# Side chain swaps in a minibinder against maleylacetoacetate isomerase

The target was maleylacetoacetate isomerase from Dictyostelium discoideum.

Target sequence: MTENKTVLYSYWRSSCSWRVRVALAYKKIKYEYKAIHLLKDGGQQKSDEYSKLNPMKAIPTLEIDGHIIGQSLAILEYLEETHPENPLMPKGSYERAIARQMMQIIGSDIQPLQNLKVLGLIAQYSGDDSKKSEWARTVITNGFNGLEKLLEKHSGKFCVGDSVSFADLCLPAQVYNANRFNVDMTPYPNITRVNQHLLTIPEFIEALPQNQPDAEPQC

Starting binder: GKELDKKDSSFFKIQGNLDLGMENFADFEESHGKKPDPDVAKELLKSAKKVVKIAKKLIKENPGDPIVPYLKKELKWNKKVVKFLKKYIKEN

A model of the two together, with the target as the first chain:
Amino acid sequence: MTENKTVLYSYWRSSCSWRVRVALAYKKIKYEYKAIHLLKDGGQQKSDEYSKLNPMKAIPTLEIDGHIIGQSLAILEYLEETHPENPLMPKGSYERAIARQMMQIIGSDIQPLQNLKVLGLIAQYSGDDSKKSEWARTVITNGFNGLEKLLEKHSGKFCVGDSVSFADLCLPAQVYNANRFNVDMTPYPNITRVNQHLLTIPEFIEALPQNQPDAEPQC
Amino acid sequence: GKELDKKDSSFFKIQGNLDLGMENFADFEESHGKKPDPDVAKELLKSAKKVVKIAKKLIKENPGDPIVPYLKKELKWNKKVVKFLKKYIKEN
């Protein structure tokens, strides 16, 4: 029986799409992968067709239950509320608040300040492409300084205790970007420890950029 | 353990820089209407081969470690990157 299809509009290297892929895999939700390439054709997310699905012209967009939802963090909340199996949040209100705090450090204070759009503006305004990496390192370091302190207090096997939360869904892509921009990770042993644990989990491995249908070296 | 942690850090650092270089390589091709310099591809190839070498060593020295399935996926991917770059250099 085919009722409403589930479609993820994604790009394999997108940090925000990565978060949603982990959630869908962890909740065992099957979906059709529709690739939107952020570099080809001037950015396929900017097309007239795609902008009708997502007014922010951004990846990801999830089509599910007859709805179309953008913004990865909103998608995570929707999935947790409507598909409660294999939960992605703890039950306690304080632990839930802490998981969202960690999620928001990444989702509000780090990733948006070092996305393609902002890095492009940094290069344009400075007249110096090397400033993109310098800016990204600064933004990531400032956020990781705070995140590490929260993990010292709250982490176990995962960002918050010993069960998965939204914070864990956001962490691997942000650590990946830290490595891209040559951030010194030695001050962040708990971030490193938790991320390495996540990479032993099959659903987190499944969601990796290189395991996606649109993953390929440029040809 | 501790040896794996050190080698994991080096692996991830090189992998991240390689992926940034490959992304810039792809953007150059799409945005500029001409092929990137083969000397850029040669530098990326050195990095890709290093990632492959480190991944193989980590897998061999740490059988049964829970990270090994992830390392095997990365190894497979980075071998594809090596093959792509060798072809690009030969053809350009």
């Amino acid at each position: 029986m085919t009722e409403n299809k589930t479609v993820l509009y994604s790009y394999w290297r997108s940090s925000c799409s990565w978060r949603v892929r982990v959630a869908l895999a962890y909740k065992k939700i099957k979906y059709e992968y529709k690739a939107i390439h952020l570099l080809k054709d001037g950015g396929q997310q900017k097309s007239d067709e795609y902008s009708k699905l997502n007014p922010m012209k951004a990846i990801p967009t999830l089509e599910i239950d007859g709805h179309i939802i953008g913004q990865s963090l909103a998608i995570l909340e929707y999935l947790e509320e409507t598909h409660p199996e294999n939960p992605l949040m703890p039950k306690g209100s304080y632990e839930r608040a802490i998981a969202r705090q960690m999620m928001q450090i990444i989702g509000s204070d780090i990733q948006p300040l070092q996305n393609l759009k902002v890095l492009g503006l940094i290069a344009q305004y400075s007249g110096d492409d090397s400033k993109k990496s310098e800016w990204a390192r600064t933004v990531i370091t400032n956020g990781f300084n705070g995140l590490e302190k929260l993990l010292e207090k709250h982490s176990g096997k995962f960002c918050v205790g010993d069960s998965v939360s939204f914070a864990d869904l956001c962490l691997p892509a942000q650590v990946y970007n830290a490595n891209r921009f040559n951030v010194d990770m030695t001050p962040y042993p708990n971030i490193t420890r938790v991320n390495q644990h996540l990479l032993t989990i099959p659903e987190f491995i499944e969601a990796l950029p290189q395991n996606q249908p649109d993953a390929e070296p440029q040809c | 353990g501790k040896e794996l942690d050190k080698k994991d850090s080096s692996f991830f650092k090189i992998q991240g820089n390689l992926d940034l270089g490959m992304e810039n390589f792809a953007d150059f091709e799409e945005s500029h209407g001409k092929k990137p310099d083969p000397d850029v591809a040669k530098e990326l190839l050195k990095s890709a081969k290093k990632v492959v070498k480190i991944a193989k060593k980590l897998i061999k020295e740490n059988p049964g470690d829970p990270i090994v399935p992830y390392l095997k996926k990365e190894l497979k991917w980075n071998k594809k990157v090596v093959k792509f770059l060798k072809k690009y250099i030969k053809e350009n």

All structures and binding outcomes here were computed predictions, not measurements.

## Helix 1 and the Trp77 patch

The first step was D27N/F28Y, in binder helix 1. Asp27 only grazed target Leu39, and Phe28 had no consistent partner. Predicted affinity rose, making this variant the incumbent, the design to build on. Asn27 settled against Leu39 and binder Glu30 gained a hydrogen bond to the target's Asp41 backbone, while Tyr28 stayed unengaged. A neutral amide may suit a leucine neighbour better than a charge does, though neither swap was tested alone.

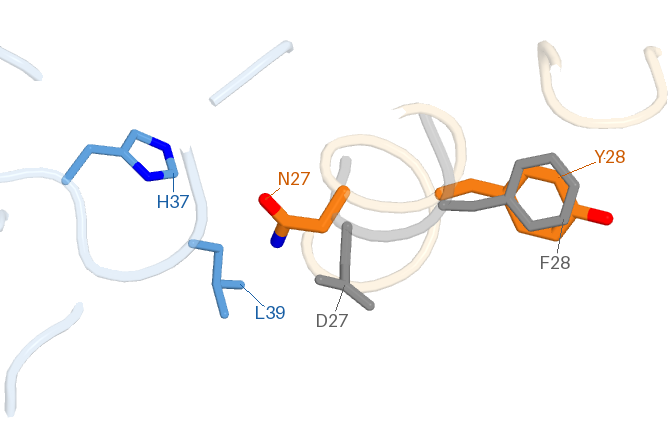
D27N/F28Y near target His37 and Leu39, with old side chains gray, new ones orange and target residues blue. Throughout, dashed lines are the polar contacts of just the one model drawn; the text counts only contacts that most of the models share.

In N17D/W77Y, binder Asn17 had brushed target Asn179, Arg180 and Asn182, while Trp77 in helix 3 had covered target Trp12, Gln210, Ala215, Glu216 and Pro217. The pair was predicted to bind slightly worse and was dropped. Tyr77 lost Glu216, and Asp17 no longer reached Asn182. The smaller ring may have covered this broad patch less fully.

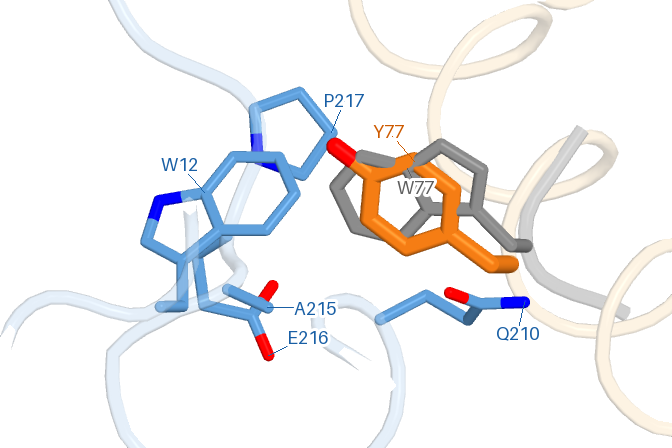
W77Y with target Trp12, Gln210, Ala215, Glu216 and Pro217.

M22L/A26G/V81Q altered residues facing the target's C-terminal tail: Met22 and Val81 had touched its Pro217, and Ala26 its Gln218 and Cys219. Predicted binding hardly changed, so the incumbent stayed. Leu22 moved to Cys219, Gly26 merely skimmed Gln218, and Gln81 still met Pro217, suggesting that the tail could accommodate modest changes.

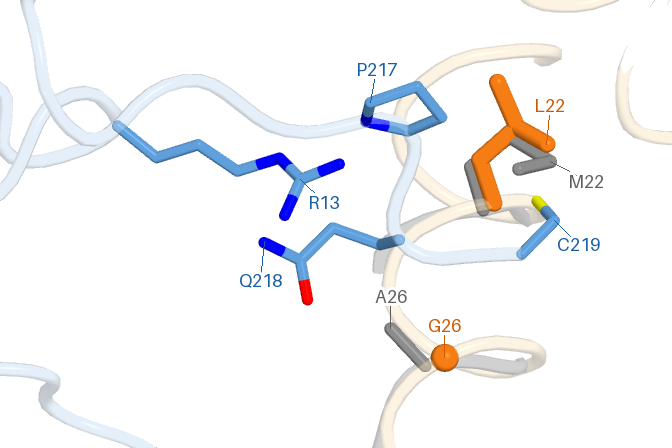
M22L/A26G beside target Arg13, Pro217, Gln218 and Cys219.

Next came E23R/P66S. Glu23 in helix 1 had lain against target Arg13 and formed a salt bridge with target Arg180, and the binder's loop residue Pro66 had rested on target Thr200. Predicted affinity fell, and neither swap was kept. Ser66 retained Thr200. Arg23 hydrogen bonded to the Arg13 backbone but brought a positive charge close to both arginines, so replacing attraction with repulsion was the likely cost.

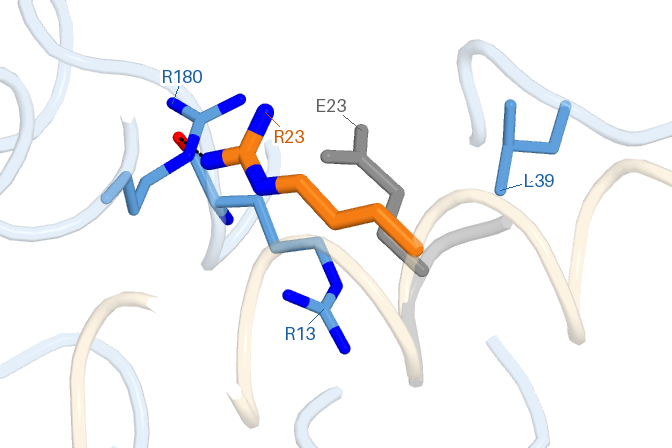
E23R among target Arg13, Leu39 and Arg180.

## Around target Arg180 and Pro217

G16D/N17D/F84Y changed two helix 1 residues, Gly16 and Asn17, that lightly touched target Asn179 and Arg180, plus Phe84 in helix 3, which lay on target Pro217 and Gln218. It was predicted to bind far more weakly and was discarded. Tyr84 kept both partners. Asp16 engaged Asn179, Asp17 lost contact, and binder Asp19 lost its hydrogen bond to target Tyr176. Added bulk at position 16, or the adjacent new charges, may have unseated the helix.

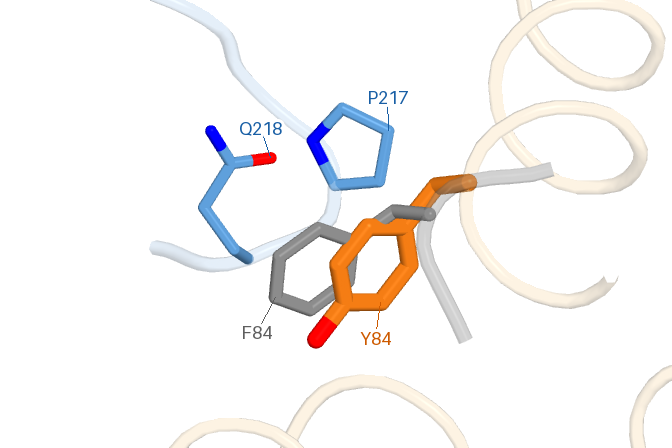
F84Y against target Pro217 and Gln218.

The P66A/V81I step replaced the binder's proline at target Thr200 and its valine at target Pro217. Predicted affinity stayed about level, leaving the incumbent in place. Ala66 and Ile81 kept those same partners, so neither the proline ring nor the exact size of valine appeared essential.

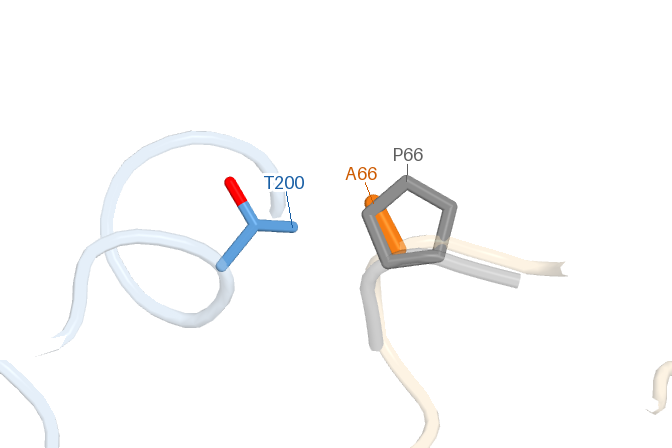
P66A next to target Thr200.

Before L20Y/K73S, Leu20 in helix 1 sat against target Arg180 and Phe181, and Lys73 in helix 3 just reached target Ile205 and Asn211. The variant was predicted to bind about as well as the incumbent and was not adopted. Tyr20 kept leucine's partners, while Ser73 hydrogen bonded to target Gln210 and Asn211. Both swaps could have been neutral, or small effects could have cancelled.

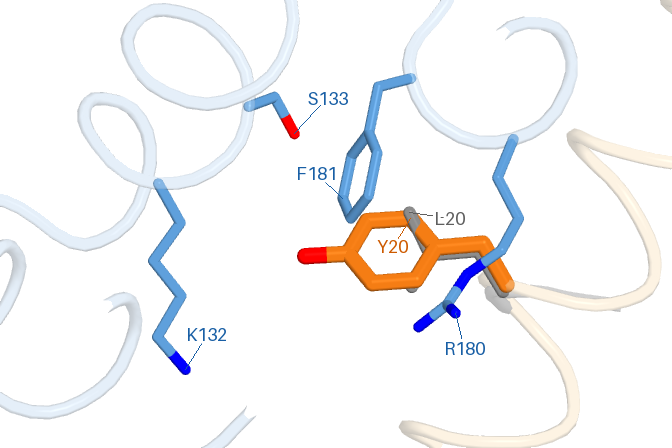
L20Y with target Lys132, Ser133, Arg180 and Phe181.

E3D/V81W involved binder Glu3, which had no regular partner, and Val81, which touched target Pro217. Predicted affinity fell sharply, and the incumbent stood. Asp3 remained unengaged and Trp81 still met Pro217, but the binder shifted and its Asp19 came away from target Tyr176. Since glutamine and isoleucine had been tolerated at position 81, the much larger indole probably did not fit.

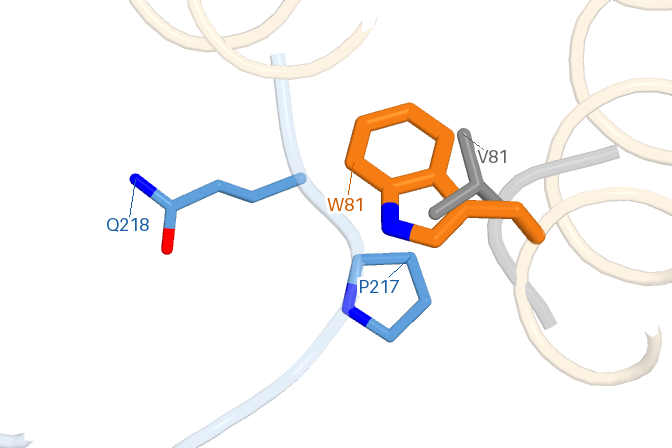
V81W beside target Pro217 and Gln218.

## The aromatic face of helix 3 and its flanks

In E3Y/D19I/Y70V, binder Glu3 had been free, Asp19 had hydrogen bonded to target Tyr176, and Tyr70 in helix 3 had lain across target Leu199, Ile205 and Leu208. The combination was predicted to impair binding severely and was dropped. The binder docked differently, with Tyr3 on target Pro202, Val70 on Pro202 and Ile205, and Ile19 grazing target Gln210. Removing a polar anchor and a large hydrophobic contact together plausibly undid the original arrangement.

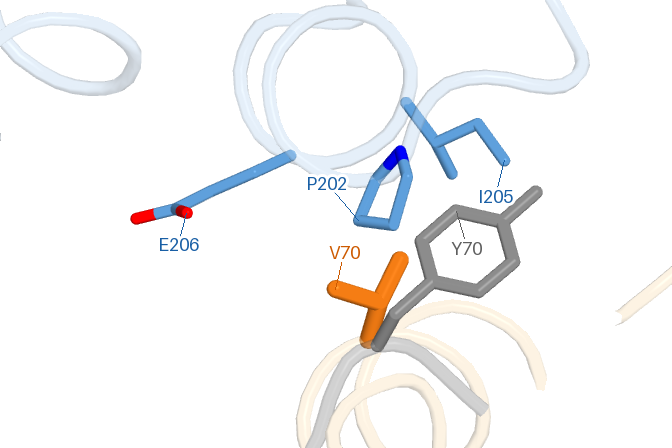
Y70V near target Pro202, Ile205 and Glu206, with the old binder overlaid on the new pose.

N17S/Y70V took the same tyrosine off its hydrophobic patch and changed binder Asn17, loosely placed by target Asn179, Arg180 and Asn182. This design was predicted to bind far worse and was also set aside. Ser17 remained marginal, and Val70 still touched Leu199, Ile205 and Leu208, so its partners alone did not explain the drop. Valine probably buried less surface than the ring had. Both Y70V variants fared badly, although neither isolated the swap.

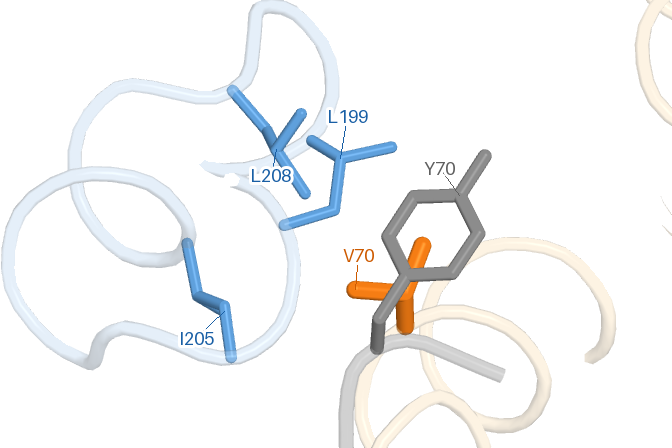
Y70V against target Leu199, Ile205 and Leu208.

L20W/E30Q/W77M followed. Binder Leu20 had contacted target Arg180 and Phe181, Glu30 had touched target Lys40 and hydrogen bonded to the Asp41 and Gly42 backbone, and Trp77 had spanned target Trp12 and the tail. Predicted binding weakened, so the incumbent remained. Trp20 additionally reached target Lys132 and Met77 kept tryptophan's partners, but Gln30 lost the hydrogen bonds. That loss, or a flexible chain replacing a flat ring at position 77, could account for the result.

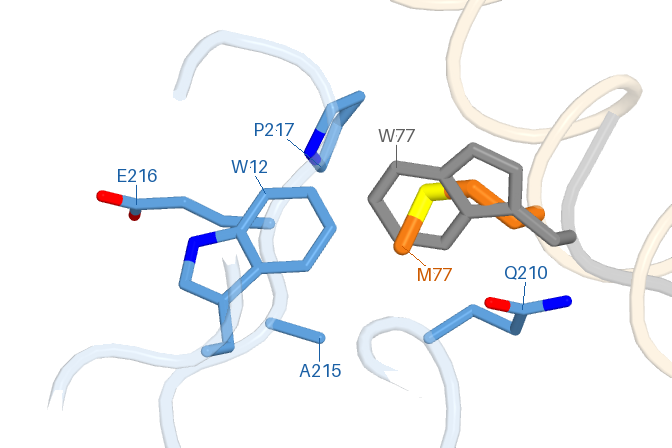
W77M amid target Trp12, Gln210, Ala215, Glu216 and Pro217.

The single swap D5S changed an aspartate early in helix 1 that had no lasting target contact. Predicted affinity was essentially unchanged, and the swap was not kept. Ser5 found no partner either. Binder Glu30 lost its bond to the target's Asp41 backbone, hinting that this bond alone mattered little.

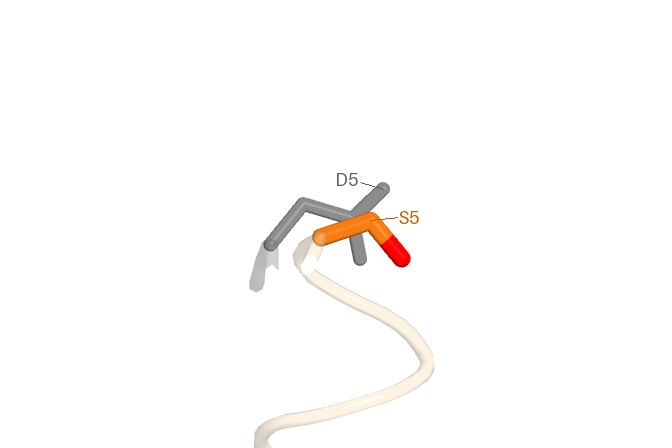
D5S, with no target residue close enough to draw.

## Facing target Asn179 and Gln210

Before L4Y/G16Q/K73T, binder Leu4 was off the interface, Gly16 lay just within reach of target Asn179 and Arg180, and Lys73 brushed target Ile205 and Asn211. The step was predicted to impair binding and went no further. Tyr4 stayed free, Gln16 hydrogen bonded to Asn179, and Thr73 met target Gln210. As with G16D, binder Asp19 lost its bond to target Tyr176, suggesting that a side chain at position 16 gained local contact at the expense of the helix's fit.

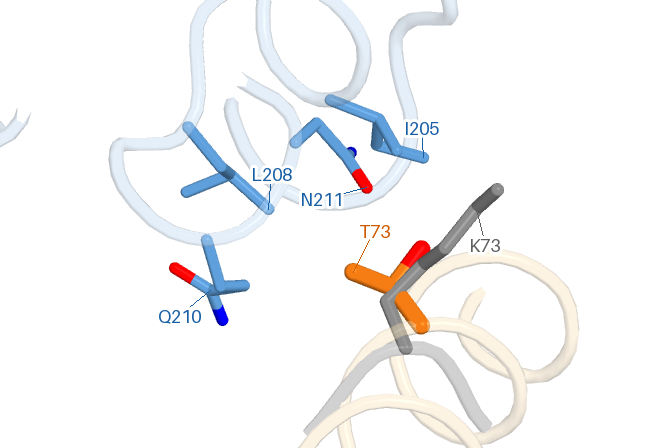
K73T near target Ile205, Leu208, Gln210 and Asn211.

F12Q/S31K/W77F replaced binder Phe12, which leaned on target Leu199, the unengaged Ser31, and Trp77 on its patch around target Trp12. Predicted affinity fell, and the incumbent held. Gln12 hydrogen bonded to target Asn179, and Lys31 formed a salt bridge with target Asp129 but approached the like charge of target Lys132. Phe77 kept the same neighbours. Every smaller residue at position 77 had accompanied a decline, which pointed to the indole's area without proving it.

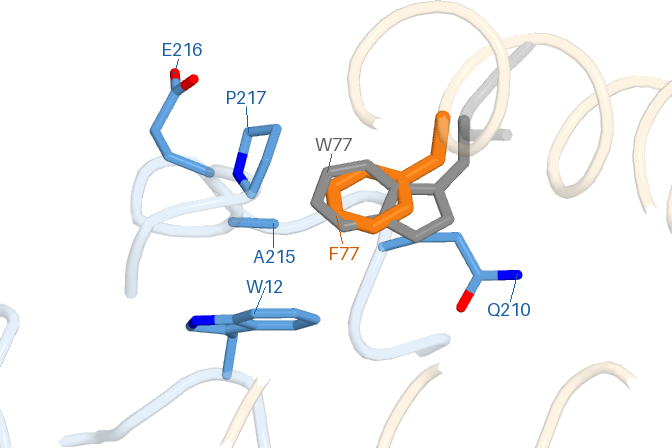
W77F with target Trp12, Gln210, Ala215, Glu216 and Pro217.

K73S was then tried alone, removing the binder lysine that skimmed target Ile205 and Asn211. It was predicted to bind slightly more tightly and became the incumbent. Ser73 again hydrogen bonded to target Gln210 and Asn211, where a short hydroxyl probably fitted better than a long, mobile lysine. In hindsight, L20Y may have masked this small gain.

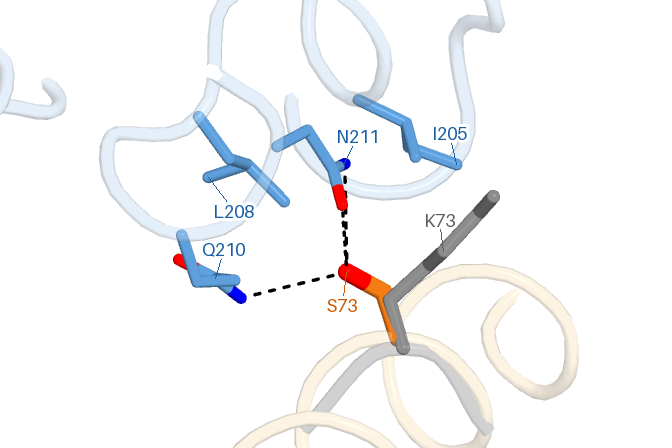
K73S beside target Ile205, Leu208, Gln210 and Asn211.

D8I/F12Q/N17Q ran along helix 1, where Asp8 had lacked a partner, Phe12 had touched target Leu199, and Asn17 had grazed target Asn179, Arg180 and Asn182. Predicted affinity rose slightly, and all three swaps were carried forward. Ile8 lay against target Gln196, binder Ser9 gained a hydrogen bond to it, and Gln17 rested on Asn182. Gln12 made only faint contacts, and binder Asp19 lost salt bridges to target Arg13 and Arg180. The new packing may have narrowly outweighed these losses, but no single swap could be credited.

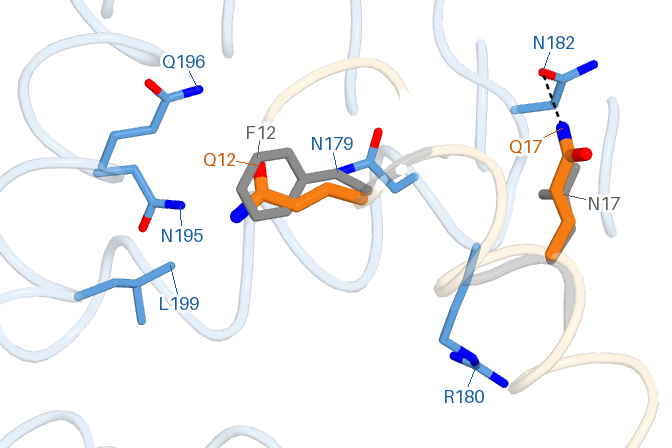
F12Q/N17Q with target Asn179, Arg180, Asn182, Asn195, Gln196 and Leu199.

## Position 26 and the target's tail

A26G removed the helix 1 methyl group that touched target Gln218 and Cys219. It made little difference to predicted binding, and alanine stayed. Gly26 kept only a glancing contact with Gln218, as it had earlier, so the methyl probably contributed little.

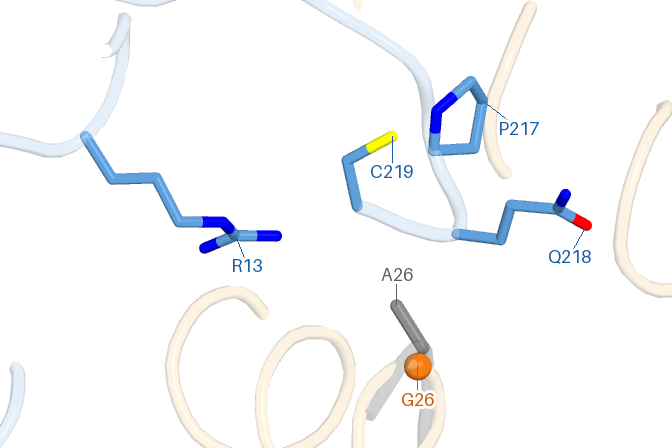
A26G near target Arg13, Pro217, Gln218 and Cys219.

A26L enlarged that same alanine beside target Gln218 and Cys219. Predicted affinity was again about level, and the incumbent was retained. Leu26 lay against target Glu216 and Pro217 instead, apparently trading one tail contact for a comparable one.

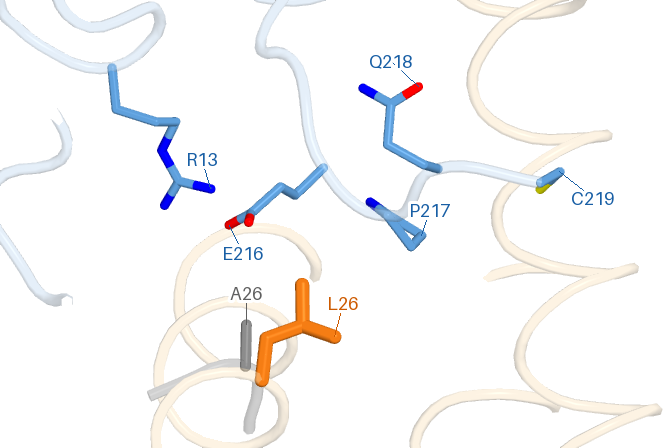
A26L near target Arg13, Glu216, Pro217, Gln218 and Cys219.

## The whole interface

The best design carried D8I/F12Q/N17Q/D27N/F28Y/K73S and was predicted to bind far better than the start, with a confidently modelled interface.

Its sequence: GKELDKKISSFQKIQGQLDLGMENFANYEESHGKKPDPDVAKELLKSAKKVVKIAKKLIKENPGDPIVPYLKSELKWNKKVVKFLKKYIKEN

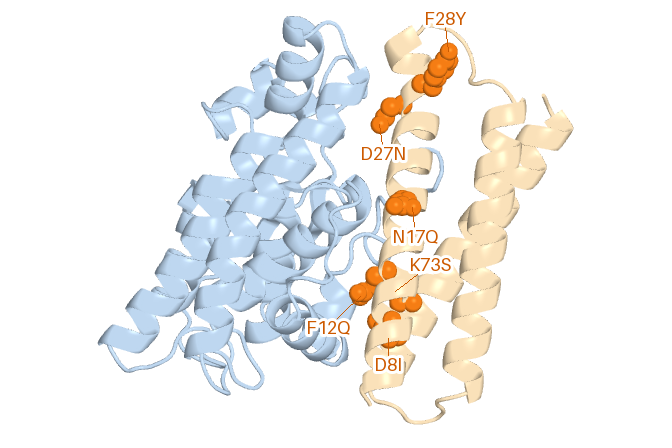
The final complex, with the target pale blue, the binder pale orange and side chains that differ from the start as orange spheres.

The predictions favored large aromatics on binder helix 3: Tyr70 across target Leu199, Ile205 and Leu208, and Trp77 between target Trp12 and the tail. Between them, a small hydrogen bonding Ser73 suited target Gln210 and Asn211, the only gain isolated to one swap.

On helix 1, they favored acidic Asp19 at target Tyr176 and Glu23 by target Arg13 and Arg180, with glycine at position 16. Neutral amides at binder positions 17 and 27 and isoleucine at 8 accompanied gains, while positions 26 and 66 tolerated the swaps tried.

The changes to avoid, all inferred from combined swaps, were smaller residues at binder positions 70 and 77, a positive charge at 23, a hydrophobic replacement for Asp19, added bulk at 16 and anything as large as tryptophan at 81.